Scientist: The target is a YkgJ family cysteine cluster protein from Nannocystis sp. ILAH1, possibly just one domain of it: MLQHDLDRQVDLQNSRIADLGSPSRCRRGCDACCHNWVDALPEEARAILEAIRAREGAAGVAALVVAANEHVAAARAAGNSRAWFLLRRPCLFLRDGACTVYAQRPFTCRAYHVTSEPADCSLERPGAPVIRVNHLPAMRAYLDHFGSCTDFLPALVVAQAEDKTPWT

The starting minibinder is: DPEAEEALDYLREVFKGDPDAYEKYMQSPAFQRYFKNQVQEALAISDKIIFIFLLEDKTVTVTITRKNGRLEFESEIEQ

Predicted complex (target, then binder):
Amino acid sequence: MLQHDLDRQVDLQNSRIADLGSPSRCRRGCDACCHNWVDALPEEARAILEAIRAREGAAGVAALVVAANEHVAAARAAGNSRAWFLLRRPCLFLRDGACTVYAQRPFTCRAYHVTSEPADCSLERPGAPVIRVNHLPAMRAYLDHFGSCTDFLPALVVAQAEDKTPWT
Amino acid sequence: DPEAEEALDYLREVFKGDPDAYEKYMQSPAFQRYFKNQVQEALAISDKIIFIFLLEDKTVTVTITRKNGRLEFESEIEQ
């Protein structure tokens, strides 16, 4: 139900963005947003861990947890999302300009829409306008299903990897 | 972050004219955190942000411009 409802909302969002006359410039292979502070839900981090475990086994999960802990420490030292962004650290899942868990992207990554050029969202092009589209019904559907318990994605990865509760 | 808080305060004022949308969207702590993060990240690389909020029956556009160390705000509602 949640996945189907979110997919419907994303389709509506894409249709309405097209009606704005400036289609989204974010697509597979665009990595400008993969240096942002990403908030997610525990369920989204768990889905990512399942995909990594299936693909890379326990060793892949262990390596991911080490890298995630390093990100958590760096984020705590940065203190806020602006300072985190300025560190230009790539997302845990960015490899060669593409997301290695694309099918399991958190909602905020799947719904991320910028009608500016991708370079305008980086420090290499300071001063260009940043245009952000927010589809509020999709955001509400997401928040209503999971409440307000979002957290920094690497912190959720660590927490979910330590959770021994069987998944159903 | 004072700039993000100021932007959130302005957004709330814009939506006070639409009590249903205010109740649905502006009171959520998760939305508030998400919006403030977007403001912080965008203002790290630009002096101008254009937020386009798509609602069920209208579009609310909020423009934030940093001039002379201060934020200026504009909004437009299109039904």
């Amino acid at each position: 139900m949640l996945q189907h409802d979110l997919d419907r909302q994303v389709d509506l969002q894409n249709s309405r963005i097209a009606d704005l006359g400036s289609p989204s410039r974010c697509r597979r292979g665009c990595d400008a947003c993969c240096h942002n502070w990403v908030d997610a839900l525990p369920e989204e981090a768990r889905a990512i861990l399942e995909a990594i475990r299936a693909r890379e086994g326990a060793a892949g999960v262990a390596a991911l947890v080490v890298a995630a802990n390093e990100h958590v420490a760096a984020a705590r030292a940065a203190g806020n999302s602006r300072a985190w962004f300025l560190l230009r650290r790539p997302c845990l899942f960015l490899r060669d300009g593409a997301c290695t868990v694309y099918a399991q992207r958190p909602f905020t990554c799947r719904a991320y829409h910028v009608t500016s050029e991708p370079a305008d969202c980086s420090l290499e092009r300071p001063g260009a306008p940043v245009i952000r589209v927010n589809h509020l019904p999709a955001m509400r559907a997401y928040l209503d299903h999971f409440g307000s318990c979002t957290d920094f994605l690497p912190a959720l990865v660590v927490a979910q990897a330590e959770d021994k509760t069987p998944w159903t | 972050d004072p700039e993000a808080e100021e932007a959130l305060d302005y957004l709330r004022e814009v939506f006070k004219g639409d009590p249903d949308a205010y109740e649905k969207y502006m009171q959520s702590p998760a939305f508030q955190r998400y919006f403030k993060n977007q403001v912080q990240e965008a203002l790290a690389i630009s002096d101008k942000i254009i937020f386009i909020f798509l609602l069920e029956d209208k579009t609310v556009t909020v423009t934030i411009t940093r001039k002379n160390g201060r934020l200026e705000f504009e909004s437009e509602i299109e039904q």

Where does it sit?

Colleague: Its first strand pairs with the target's strand around V130 to N134. Its third helix runs across target S81, R82, F85 and M139, and its second meets target L136 and R140. The structures are computed rather than measured, as is every verdict on whether binding rises, falls or holds.

Scientist: Are the binder swaps F15Y, E41N and I50V expected to enhance or reduce affinity?

Colleague: Neither, so the starting design remains the parent. Y15 still touches target L136, and V50 keeps the strand pairing. The shorter N41 loses a hydrogen bond to the backbone of target W37, which this combination seems to tolerate.

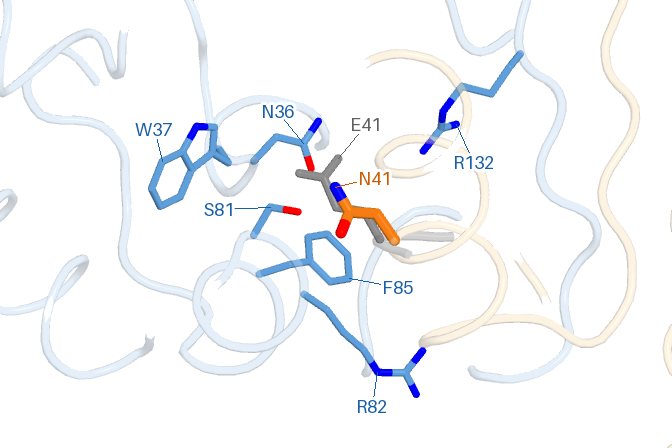
E41N near target N36, W37, S81 and F85, with the old side chain gray, the new one orange and target residues blue. Here and below, any dashes link polar atoms that lie close in one sampled model; the description keeps to bonds found in a majority of the models.

Scientist: How do K48V and I52E compare with the parent?

Colleague: They probably match it, and aren't adopted. Both positions pair with the target through their backbones, which may explain the tolerance. E52 gives up greasy contact with target L20 and I131 but hydrogen-bonds to T115.

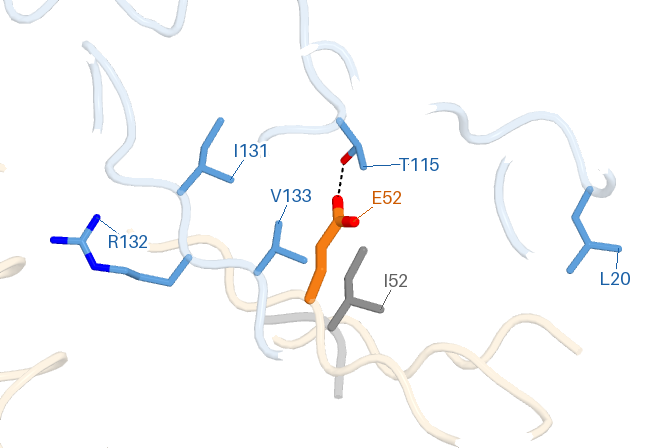
I52E beside target L20, T115, I131 and V133.

Scientist: F31Y with Q40R: keep or toss?

Colleague: Keep; predicted binding improves, making this the parent. Y31 retains the ring's contact with target L136, reaches M139 and hydrogen-bonds to N134. R40 loses a hydrogen bond to target S81 but stays against R82. Tyrosine plausibly suits a greasy patch with a polar rim, though neither swap is tested alone.

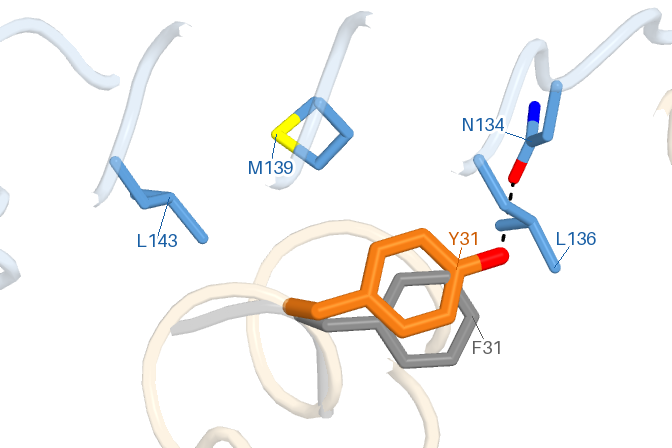
F31Y among target N134, L136, M139 and L143.

Scientist: Weaker or stronger with Y31F and S46F?

Colleague: Weaker, by prediction, so both are dropped. F31 still touches target L136 and M139 but has no hydroxyl for N134. F46 trades a hydrogen bond to the backbone of target A128 for contact with C121 and V130. Either lost bond could matter.

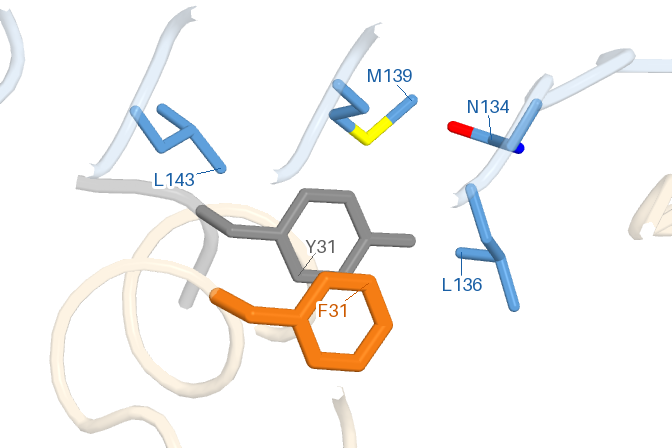
Y31F beside target N134, L136 and M139.

Scientist: What is expected of A30I and R33A?

Colleague: Reduced affinity, so the parent stays. I30 keeps target L143 but loses S148, while alanine at 33 removes the salt bridge to target D39. Leaving that acid without its partner is a likely cost.

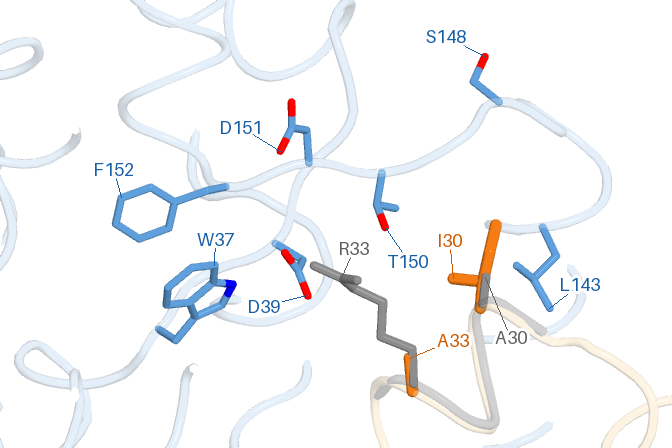
A30I and R33A near target D39, L143 and S148.

Scientist: How does a design with F51W and I52A measure up?

Colleague: It probably falls far below the parent and is discarded. F51 lay against target R132, and I52 against I131 and V133. Enlarging one while shrinking the other may disturb the paired strand, but the model can't place this binder reliably, so the cause is uncertain.

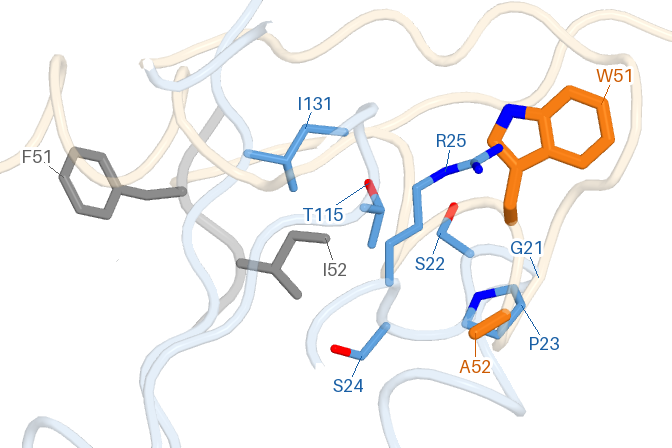
F51W and I52A laid onto the parent's pose, near target S22, P23, T115 and I131.

Scientist: Do we keep Y25F and A44F?

Colleague: Toss them; modelled binding worsens. F25 holds target L136 and R140 but loses P137. F44 spreads from target F85 onto R82, L86 and L123, yet binder N37 and Q38 lose hydrogen bonds to the target. Perhaps the bulk nudges their helix out of position.

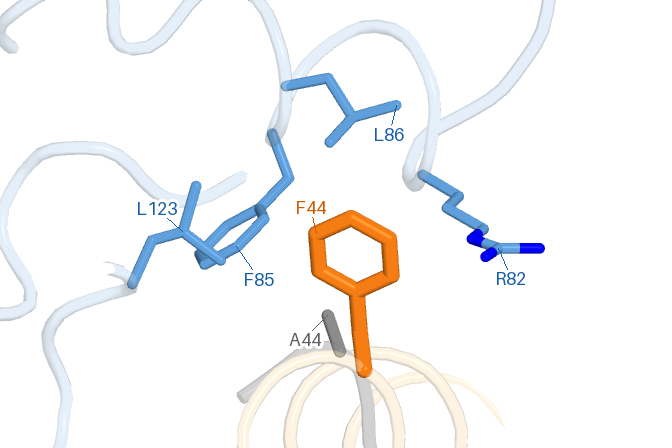
A44F against target R82, F85, L86 and L123.

Scientist: Is Y25F with A30F and I49V weaker or stronger?

Colleague: Predicted stronger, and it becomes the parent. F25 now reaches target M139 and L143, while F30 lies against M139, Y142, L143 and T150. V49 settles onto target V130, and binder K24 gains a salt bridge to target D144. The rings seem to cover the hydrophobic face of the target's helix together. Y25F appearing in both designs also points to A44F as the earlier problem.

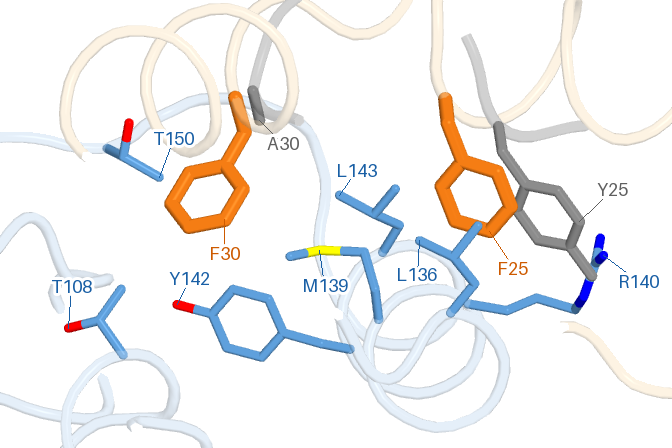
A30F and Y25F over target L136, M139, Y142 and L143.

Scientist: Should F30A, R40E and S46A enhance or reduce affinity?

Colleague: Neither is expected, so the parent stands. A30 gives up the ring's contacts, and A46 loses the hydrogen bond to target A128. However, E40 hydrogen-bonds to target S81 and the R82 backbone, and binder D1 and E3 form salt bridges with R82. These gains may offset the losses, or F30 may matter less than it looks.

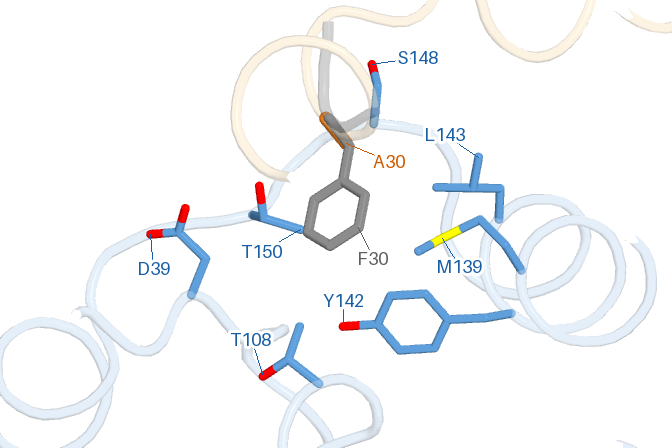
F30A near target M139, Y142, L143 and S148.

Scientist: Evaluate Y34I, A44L and I52N against the parent.

Colleague: They probably underperform it and are left behind. I34 keeps target T108 but loses M139. N52 preserves the backbone pairing without touching target I131, and L44 adds contact with F85. Since polar glutamate was tolerated at 52, I suspect the lost ring at 34 or the extra bulk at 44.

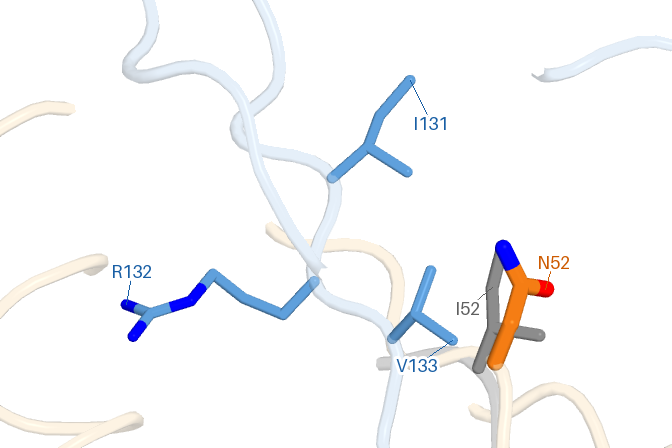
I52N beside target I131, R132 and V133.

Scientist: Keep or toss K48R, L54F and L55R?

Colleague: Either; predicted binding is about the same, so we retain the parent. R48 contacts target P129 as lysine did. F54 loses target Q13 but adds L20 and H135. R55 still touches target L136, though it brings a positive charge near R140. Their backbone hydrogen bonds all survive, which may be what counts.

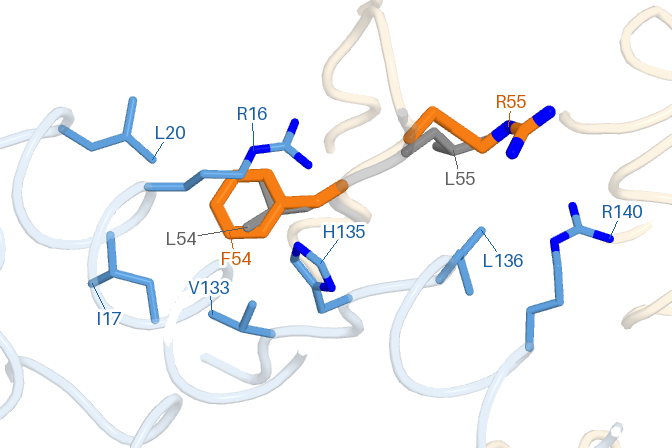
L54F and L55R near target R16, L20, H135, L136 and R140.

Scientist: Weaker or stronger with S46Q and E56R?

Colleague: Neither, in the predictions, and they aren't carried forward. Q46 hydrogen-bonds to the backbone of target V130 as well as A128. R56 forfeits glutamate's salt bridge to target R140, so a gain and a loss may cancel.

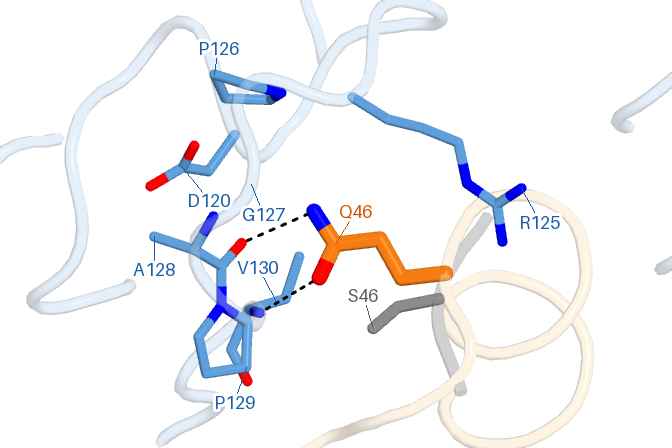
S46Q beside target A128, P129 and V130.

Scientist: Which way are L54V and L55A expected to move affinity?

Colleague: Neither way, leaving the parent in place. V54 loses side-chain contact with target R16 and V133, and A55 with L136, but their backbone bonds persist. This end of the strand seems to accept both larger and smaller residues.

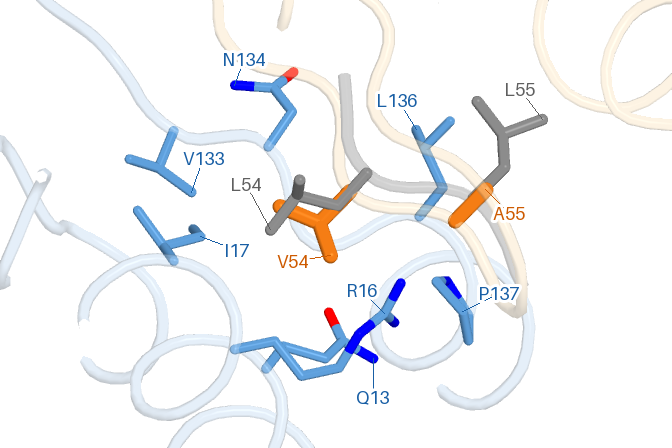
L54V and L55A near target Q13, R16, I17, V133 and L136.

Scientist: How do S46K and I50K compare?

Colleague: They probably outperform the parent by a wide margin, and this design replaces it. Where serine bonded only to target A128, K46 adds a salt bridge to D120 and hydrogen bonds to the backbone of L123 and R125. Lysine's long, positive tip suits an acid beside backbone carbonyls, apparently despite R125's nearby charge. K50 keeps the strand pairing and leans on target I131. K46 looks like the main contributor, but it isn't isolated.

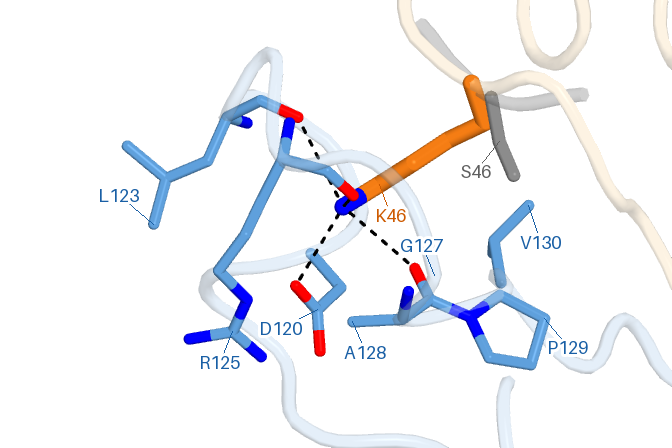
S46K among target D120, L123, R125 and A128.

Scientist: F25N, L43V and K50N: keep or toss?

Colleague: Toss; computed binding is far worse. N25 hydrogen-bonds to target R140 but abandons L136, M139 and L143, and binder K24 loses its bridge to target D144. Position 43 hardly met the target anyway, and N50 keeps lysine's contacts. Uncovering the hydrophobic patch is the likeliest cause.

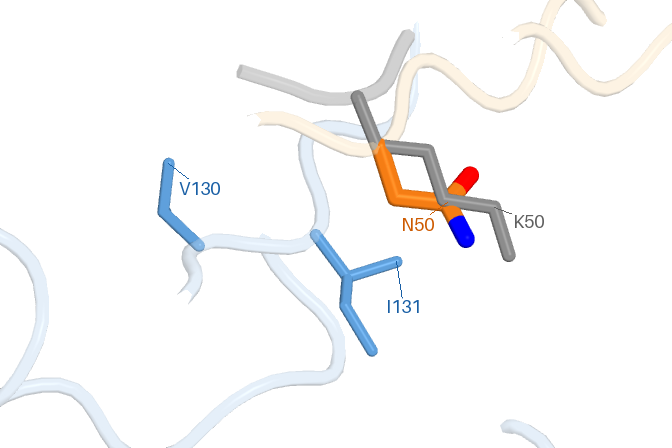
K50N beside target V130 and I131.

Scientist: Is the binder weaker or stronger with I45K and I52Y?

Colleague: Predicted far weaker, so these go too. I45 rested against target F85, S122 and E124, and I52 against I131. A charge beside F85 or a big ring on the paired strand could be disruptive, but no dependable binding arrangement emerges to show which.

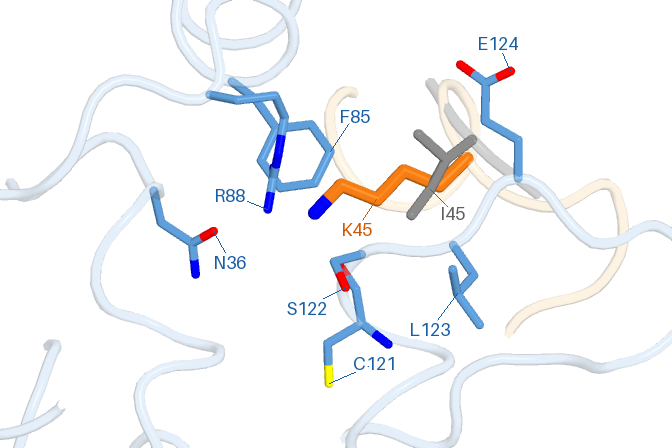
I45K laid onto the parent's pose, near target F85, S122, L123 and E124.

Scientist: Which design comes out best overall?

Colleague: The one carrying Y25F, A30F, F31Y, Q40R, S46K, I49V and I50K. It has a confidently modelled interface and is predicted to bind far better than the start: DPEAEEALDYLREVFKGDPDAYEKFMQSPFYQRYFKNQVREALAIKDKVKFIFLLEDKTVTVTITRKNGRLEFESEIEQ

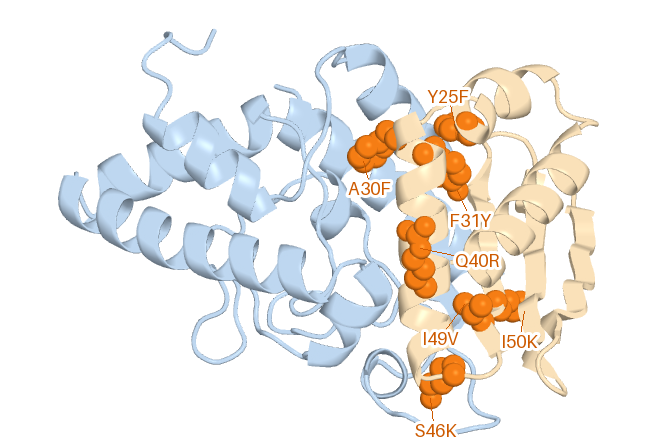
The final complex, with the target pale blue, the binder pale orange and side chains that differ from the start as orange spheres.

Scientist: So what does this target want from a binder?

Colleague: The predictions favor a strand paired along target V130 to L136, using the backbone of binder positions 50, 52 and 54. Side chains at 48, 54 and 55 are fairly free. They favor aromatic cover for target L136, M139 and L143, with a ring at 25, tyrosine at 31 to reach N134, and probably Y34; a ring at 30 seems optional. For charged partners, they favor lysine at 46 for target D120 and its loop, and arginine at 33 for D39. Near target F85, they favor a small residue at 44 and isoleucine at 45.

They argue against a small polar residue at 25, bulk at 44, phenylalanine at 46, lysine at 45 and drastic size changes at 51 and 52. Each of those came with other swaps, so these warnings are inferences.